Redesigning a nanobody against pyruvate carboxylase subunit B

The target is a small domain of pyruvate carboxylase subunit B, part of a biotin-dependent enzyme.

Target sequence: MTKENGNEIAVKSTMPGIIIKIMVKVGEKVNEGDVTAILESMKMENDVKSPISGKVTRIFVKEDDTVNLDDILMIIKS

The binder is a 112-residue nanobody, numbered sequentially rather than by an antibody scheme.

Starting sequence: EVQLVESGGGLVQAGGSLRLSCVASGIGANTDSMAWYRQPPGNERDWVATILGHSTFYADSVKGRFTVSRDNAKNTLYLQMNSLEPEDTATYYCWDLLRNIWGQGTLVTVSS

The two are predicted to dock like this:
């Protein structure tokens, strides 16, 4: 348990794939469920959605990056 | 359950250096995806640095002065802080991004 609750959460890749598009930018407000990135896996496009409403504070990936399961894509602060 | 404990904070004069440690313990603990944040007195928690595998990322305000690293054998994350300024005064926290676990914090005070 932390000394105080953090209000940041990391958006993680749910599968191995290639980042096709980053749909958000640092500083942008998003709602829970908004598409933050599009991932190509097994020739299918898959939406990577925000797990919370908040602001995008850091993005660690770019278009054409290869990612694996649980790779950290960005941070959202509620 | 994983626990994170920061240490190495203290009082240092401007221009000085400190190295912070964050020890990860418990079943499944590792330091693969970790970050340092800081909370200056009376202010919101700010991002400092992130290490994801072999990649490192830094806030503009600390770039070139701070270095994040790890020692996998000890499950320990480090923050080497050089050329410290009074504006670096804060409680420093480590964060496990994958497991969403925060440490208790360690206070760094930089006097002018």
């Amino acid at each position: 348990m932390t000394k105080e609750n953090g209000n940041e959460i990391a958006v993680k890749s749910t599968m191995p794939g290639i980042i096709i598009k980053i749909m958000v930018k640092v500083g942008e407000k998003v709602n829970e469920g908004d598409v933050t990135a599009i991932l190509e896996s097994m020739k299918m496009e898959n939406d990577v959605k925000s797990p919370i409403s908040g602001k995008v504070t850091r993005i660690f990936v770019k278009e054409d990056d290869t990612v694996n399961l649980d790779d950290i894509l960005m941070i959202i602060k509620s | 359950e994983v626990q994170l404990v920061e240490s190495g904070g203290g009082l240092v004069q401007a221009g000085g250096s400190l190295r912070l440690s964050c020890v990860a313990s418990g079943i499944g603990a590792n330091t693969d995806s970790m970050a340092w944040y800081r909370q200056p007195p009376g202010n919101e928690r700010d991002w400092v640095a992130t290490i994801l595998g072999h990649s490192t990322f830094y806030a503009d305000s600390v770039k070139g002065r701070f270095t994040v690293s790890r020692d996998n054998a000890k499950n320990t994350l480090y923050l080497q802080m050089n050329s410290l300024e009074p504006e670096d005064t804060a409680t420093y926290y480590c964060w496990d991004l994958l497991r969403n676990i925060w440490g208790q914090g360690t206070l760094v005070t930089v006097s002018s």

The site spans several strands and their adjoining loops. The target's Ile9, Ala10, Phe60, Ile72 and Ile75 supply nonpolar surface, bordered by Glu8, Lys12, Arg58, Lys77 and a loop running from Asn68 to Asp71. The nanobody meets it with CDR2, CDR3 and part of its framework.

All structures and binding effects here are computed, and none is measured. Every replacement is made in the nanobody, and each mutant is built on and compared with the reference, the best design up to that point.

1. Trp95Tyr replaces a CDR3 side chain that lies against the target's Glu8, Ile9 and Ile75. With this replacement, predicted binding comes out far weaker than for the reference, here the starting design. The mutant has no reliable placement on the target. Tyrosine is still aromatic, so the likely problem is that its single ring covers less of this surface than the indole does.

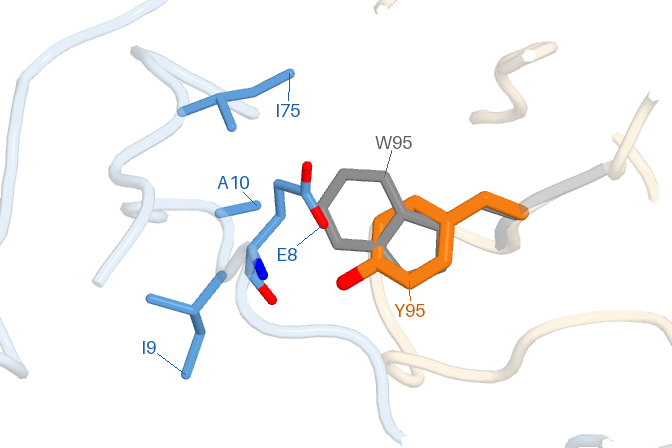
Trp95Tyr near the target's Glu8, Ile9, Ala10 and Ile75, with the old side chain gray, the new one orange and target residues blue. In every panel, a dashed line is a polar contact in that particular model; the text goes by what most predictions agree on, which may be fewer bonds.

2. Leu52Ile, Trp95Gln and Leu97Gly come together. In CDR2, Leu52 touches the target's Phe60 and Ile72, while in CDR3, Leu97 covers Ala10, Ile72 and Ile75 beside the indole of Trp95. The computed verdict is strongly destabilizing for binding, and no dependable complex emerges. Removing two large nonpolar side chains probably strips the center of the interface, though the three effects cannot be separated.

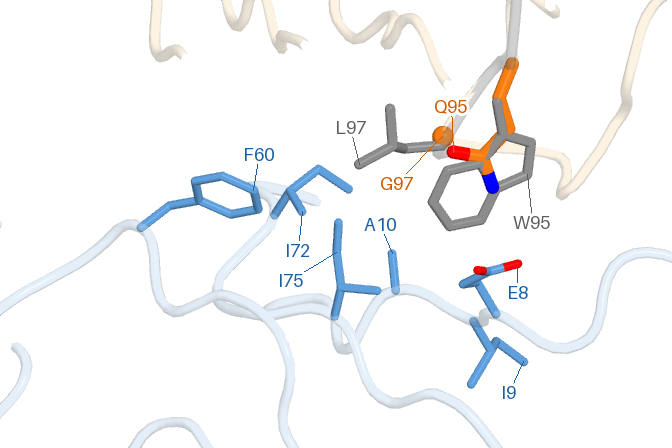
Trp95Gln and Leu97Gly near the target's Glu8, Ile9, Ala10, Phe60, Ile72 and Ile75.

3. Asn100Arg changes a CDR3 residue that only grazes the target's Glu8. Placed in the reference, it shifts predicted binding very unfavorably, leaving the docking uncertain. An arginine near a glutamate looks reasonable, and the slight original contact does not explain so large a loss.

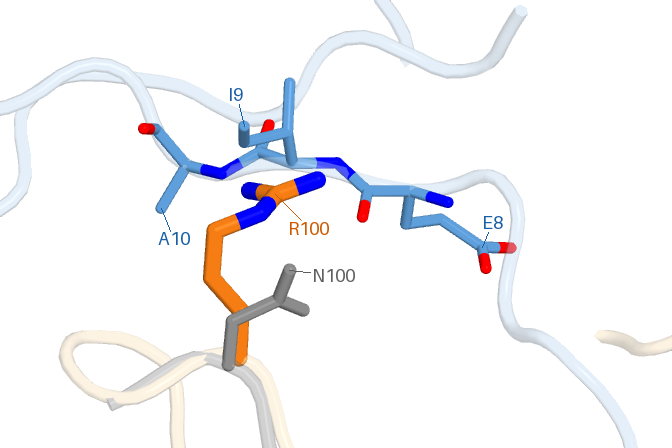
Asn100Arg near the target's Glu8, Ile9 and Ala10.

4. Thr50Asn and Phe57Glu replace two CDR2 residues resting on the target's Phe60, and Leu97Glu replaces the leucine over Ala10, Ile72 and Ile75. This mutant badly underperforms the reference in modelled binding and finds no settled orientation. Burying carboxylates against nonpolar groups costs them their hydration, a plausible reason for the combined loss.

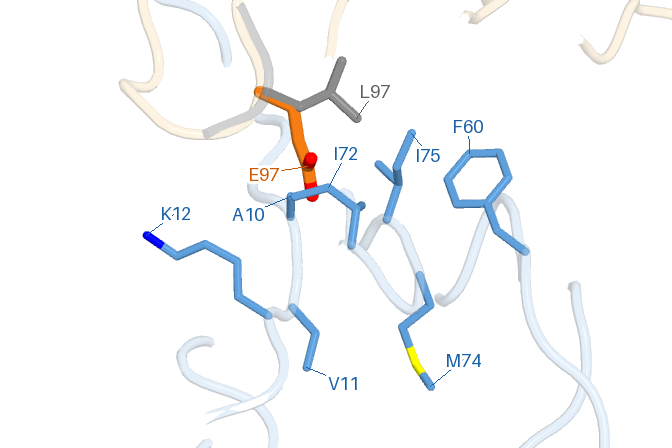
Leu97Glu near the target's Ala10, Lys12, Phe60, Ile72 and Ile75.

5. Leu52Tyr alters the contact with the target's Phe60 and Ile72, Trp95Tyr the contact with Glu8, Ile9 and Ile75, and Ile101Gly a CDR3 residue that brushes Thr2. In the prediction, the set appears to compromise binding severely, and the complex is poorly defined. Trp95Tyr does as much alone, so we learn little about the other two.

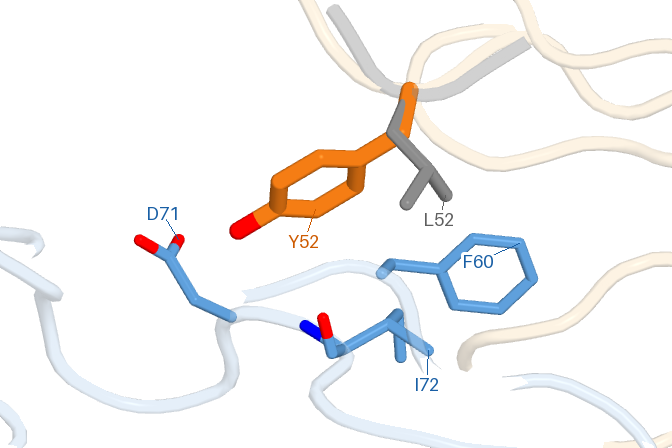
Leu52Tyr near the target's Phe60, Asp71 and Ile72.

6. Thr31Leu, Phe57Tyr and Leu98Asn touch all three CDRs. Thr31 has no steady partner, Phe57 meets the target's Phe60, and Leu98 lies along Lys12 and Asp70, with its backbone hydrogen-bonded to Lys12. Predicted affinity is heavily compromised, and the nanobody cannot be placed with confidence. The original contacts do not identify which replacement, or which combination, is responsible.

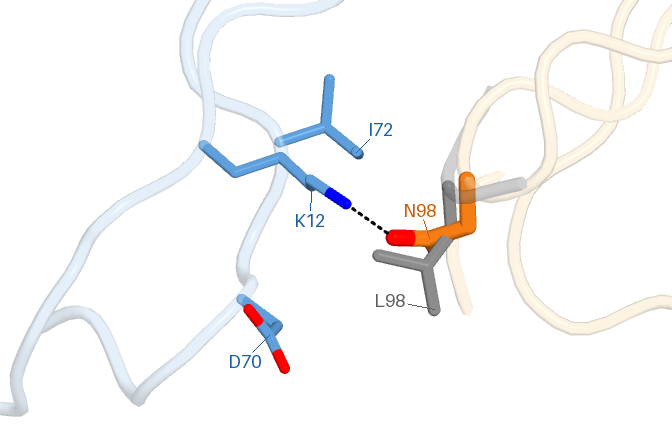
Leu98Asn near the target's Lys12, Asp70 and Ile72.

7. Trp95Phe, Leu97Pro and Leu98Phe rework the stretch of CDR3 that runs from the target's Glu8 across Ala10, Ile72 and Ile75 to Lys12. With these three, computed binding comes out far weaker than for the reference, without a credible bound arrangement. All are nonpolar, which suggests that shape matters too: the ring at 95 shrinks, and proline restricts the loop's backbone.

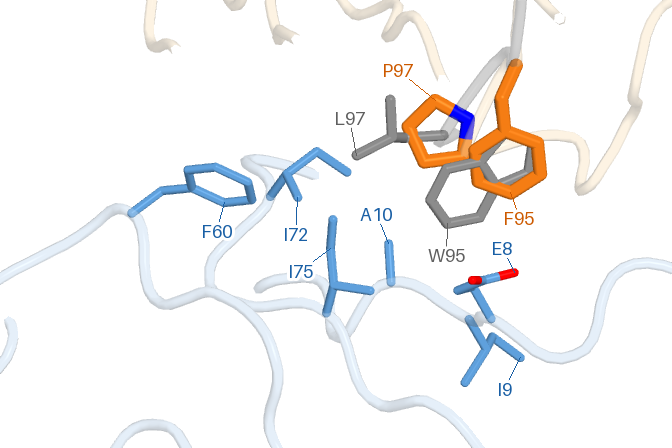
Trp95Phe and Leu97Pro near the target's Glu8, Ile9, Ala10, Phe60, Ile72 and Ile75.

8. Gly53Arg adds a side chain at a CDR2 position with no persistent target contact. The computed verdict is stabilizing for binding, and this mutant becomes the reference. Arg53 forms a salt bridge with the target's Asp71. Elsewhere, the nanobody's Ser33 now meets Ile72 and its Tyr93 meets Met1. The long, positive side chain probably helps by reaching an unused acidic partner while leaving the nonpolar center intact.

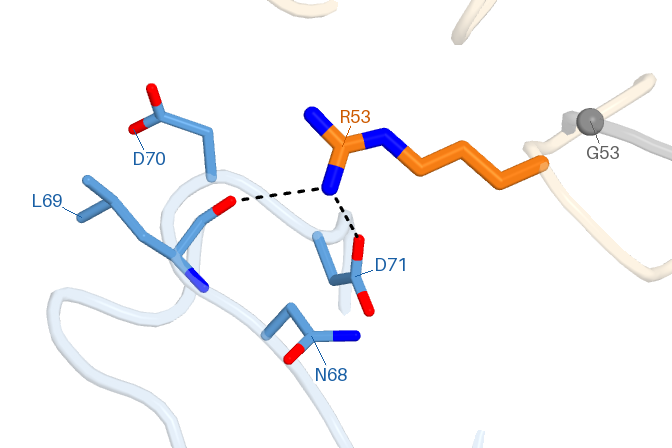
Gly53Arg near the target's Asn68, Leu69, Asp70 and Asp71.

9. Thr50Ile, Arg53Ala and Trp95Met change the residues facing, respectively, the target's Phe60, its Asp71, and its Glu8, Ile9 and Ile75. Placed in the reference, they shift predicted binding sharply for the worse, and no trustworthy complex results. Alanine cannot make the salt bridge and methionine lacks the indole's broad face, so either or both may contribute.

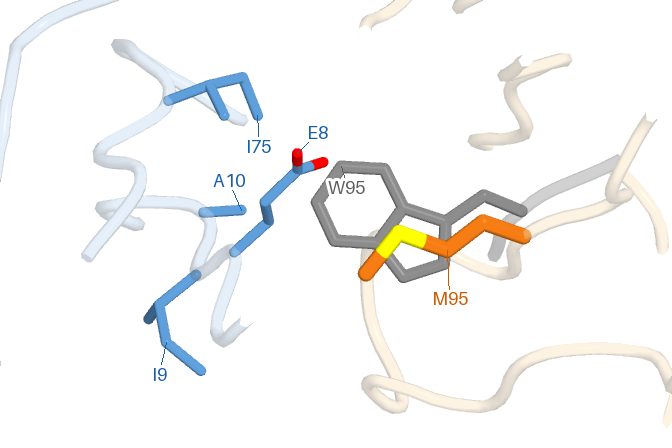
Trp95Met near the target's Glu8, Ile9, Ala10 and Ile75.

10. Thr50Leu, on its own, replaces the small polar residue against the target's Phe60. This mutant underperforms the reference in modelled binding. Leu50 still touches Phe60 but gains no partner, and the nanobody's Tyr93 loses Met1. Extra nonpolar bulk is apparently not enough here, perhaps because a branched chain fits the space poorly.

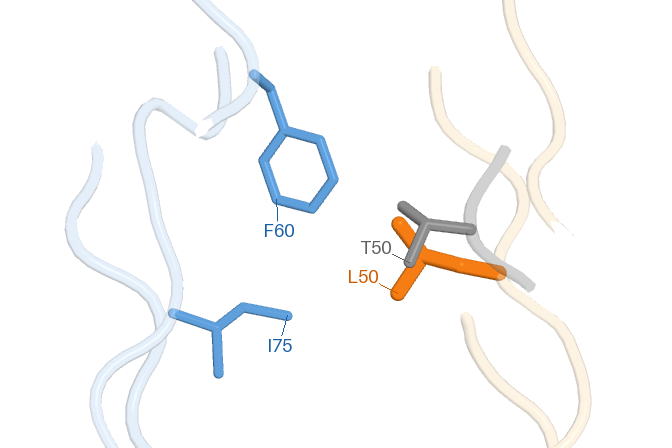
Thr50Leu near the target's Phe60 and Ile75.

11. Arg53Tyr replaces the arginine paired with the target's Asp71. In the prediction, it appears to compromise binding. Tyr53 only skims Asp71, and the contacts made by the nanobody's Ser33 and Tyr93 disappear. Its Asn100 and Trp102 pick up the target's Glu4, evidently without making up the difference. This supports the view that charge, more than size, is what serves position 53.

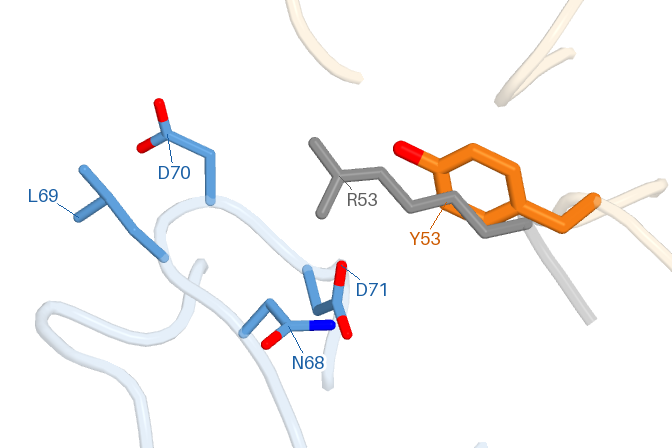
Arg53Tyr near the target's Asn68, Leu69, Asp70 and Asp71.

12. Asp32Arg, Thr50Phe and Leu98Asn are combined. Asp32, in CDR1, has no stable contact, Thr50 touches the target's Phe60, and Leu98 leans on Lys12 and Asp70. Predicted affinity is improved, and the mutant, which retains Arg53, is the new reference. Arg32 forms a salt bridge with Asp71 and a hydrogen bond to the backbone of Leu69, Phe50 spans Arg58, Phe60 and Ile75, and Asn98 makes a backbone hydrogen bond to Lys12. Arg53 also reaches Asn68, while Leu97 gives up Ile75 and Tyr93 gives up Met1. Reversing a charge beside the acidic loop makes sense, as does a flat ring reaching further than leucine did, but the credit belongs to the set.

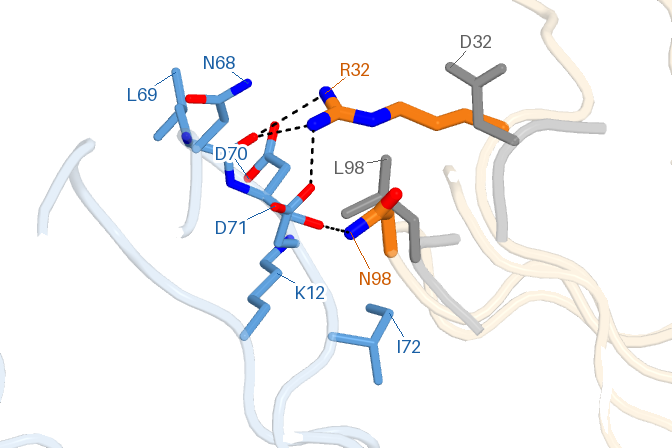
Asp32Arg and Leu98Asn near the target's Lys12, Asn68, Leu69, Asp70, Asp71 and Ile72.

13. Phe57Ser, Leu97Met and Asn100His replace a ring against the target's Phe60, a leucine over Ala10 and Ile72, and an asparagine at the fringe of Glu8 and Ile9. With these, predicted binding comes out far weaker than for the reference. Yet Ser57 hydrogen-bonds to Arg58, Met97 adds Phe60 and Ile75 to its partners, and His100 rests on Ile9. The nanobody's Arg32 gains a salt bridge with Asp70 but loses its bond to Leu69. New contacts need not mean a better interface, and losing the ring at 57 is one plausible cost.

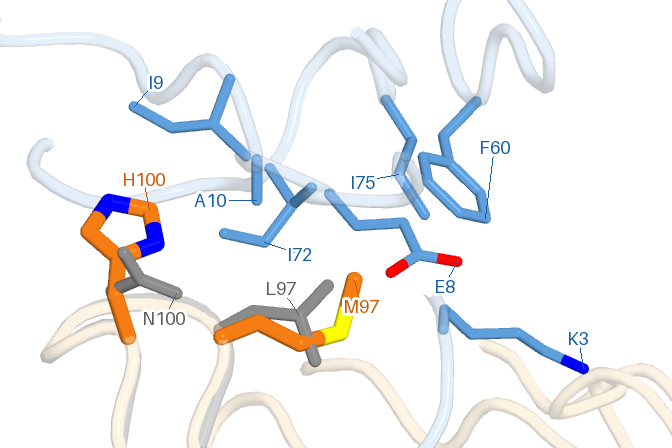
Leu97Met and Asn100His near the target's Glu8, Ile9, Ala10, Phe60, Ile72 and Ile75.

14. Phe57Leu changes only the ring that lies against the target's Phe60. The computed verdict is destabilizing for binding. Leu57 keeps that partner, but the nanobody's Arg32 loses its hydrogen bond to Leu69 and its framework Tyr37 loses Glu8. An aromatic ring against Phe60 may seat the whole nanobody better than an aliphatic chain does.

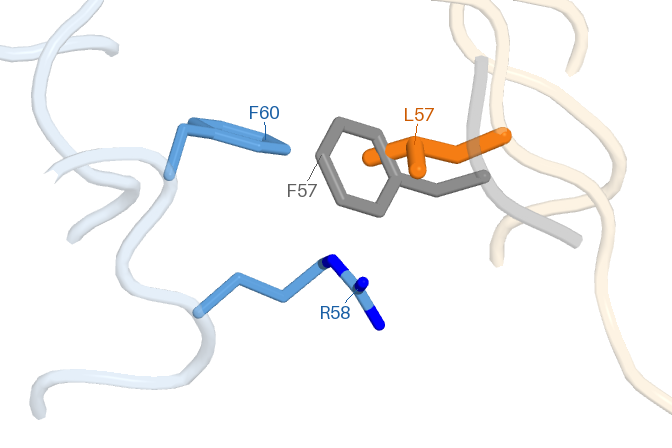
Phe57Leu near the target's Arg58 and Phe60.

15. Asn30Ser alters a CDR1 residue that makes no lasting contact with the target. Placed in the reference, it leaves predicted binding about where it was, and it is not kept. Ser30 also stays clear of the target, which probably explains the indifference, although the nanobody's Arg32 and Asn98 settle against Asp70 and Lys12, respectively.

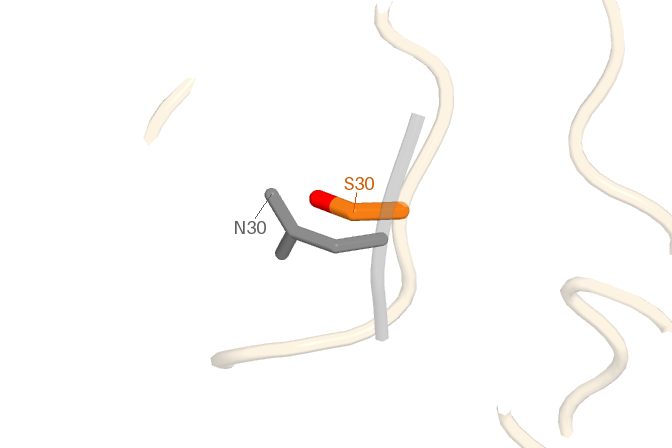
Asn30Ser, with no target residue close enough to be drawn.

16. Thr31Leu, Phe50Tyr and His54Thr come together. Neither Thr31 in CDR1 nor His54 in CDR2 holds a target contact, whereas Phe50 lies across Arg58, Phe60 and Ile75. This mutant outperforms the reference in modelled binding and takes its place. Tyr50 keeps the same partners, Leu31 and Thr54 remain off the target, and the nanobody's Arg32 now lies against Asp70 and forms a salt bridge with it. The replacements may subtly reposition the loops, but their own contacts do not explain the gain.

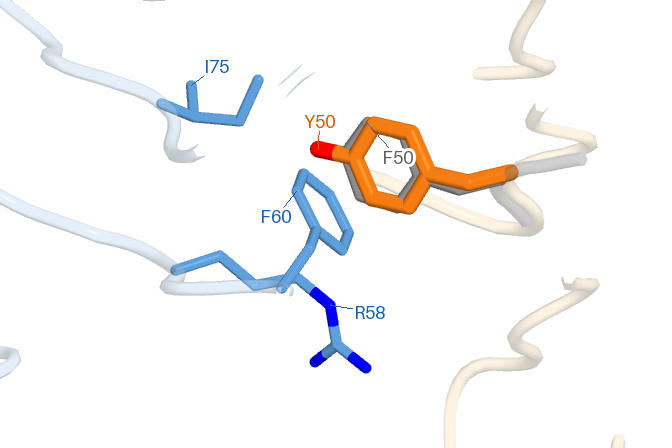
Phe50Tyr near the target's Arg58, Phe60 and Ile75.

17. Phe57Tyr adds a hydroxyl to the ring facing the target's Phe60. In the prediction, it appears to be neutral, and the reference keeps Phe57. Tyr57 preserves the contact, consistent with the ring being what matters. This mutant contains all three replacements from mutant 6, so their effect evidently depends on the rest of the nanobody.

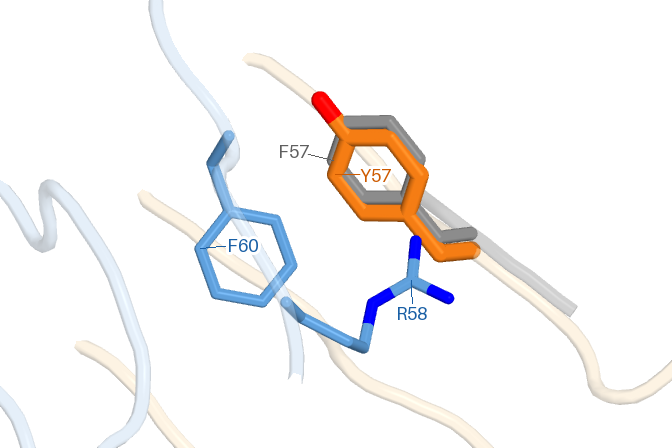
Phe57Tyr near the target's Arg58 and Phe60.

The best design is mutant 16, carrying Thr31Leu, Asp32Arg, Thr50Tyr, Gly53Arg, His54Thr and Leu98Asn. It is predicted to bind far better than the starting design, with a confidently modelled interface.

Final sequence: EVQLVESGGGLVQAGGSLRLSCVASGIGANLRSMAWYRQPPGNERDWVAYILRTSTFYADSVKGRFTVSRDNAKNTLYLQMNSLEPEDTATYYCWDLNRNIWGQGTLVTVSS

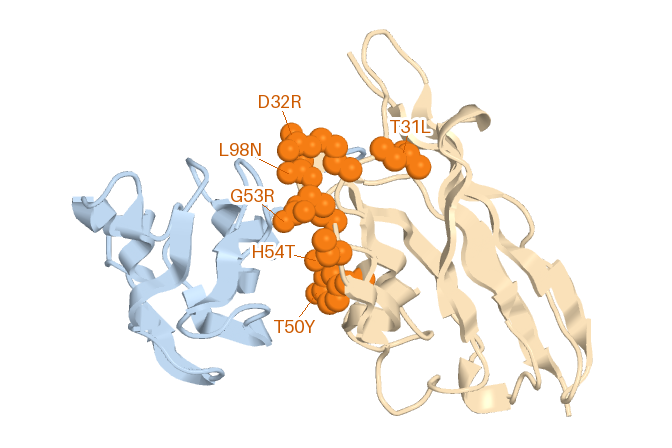
The whole final complex, with the target pale blue, the nanobody pale orange and side chains that differ from the start as orange spheres.

For this target, the predictions favor a close-fitting nonpolar center. The nanobody's Trp95 covers the target's Glu8, Ile9 and Ile75, and every mutant lacking it fares far worse. Leu97 covers Ala10 and Ile72, and Leu52 covers Phe60 and Ile72. Both seem worth keeping, although neither is tested alone. Around Phe60, aromatic rings are favored: phenylalanine or tyrosine at 57 and, judging from combined replacements, at 50, where the ring also reaches Arg58 and Ile75.

At the edge, the predictions favor positive charge facing the target's acidic loop. In the final model Arg53 pairs with Asp71, while Arg32 pairs with Asp70 and bonds to the backbone of Leu69. Asn98 adds hydrogen bonds to Lys12 and the backbone of Asp70. The framework contributes untested contacts, including Glu44 with Lys77 and Trp47 with Arg58.

The predictions argue against a smaller side chain at 95, leucine at 50 or 57, losing the charge at 53, arginine at 100 and, less directly, acidic residues over the nonpolar center.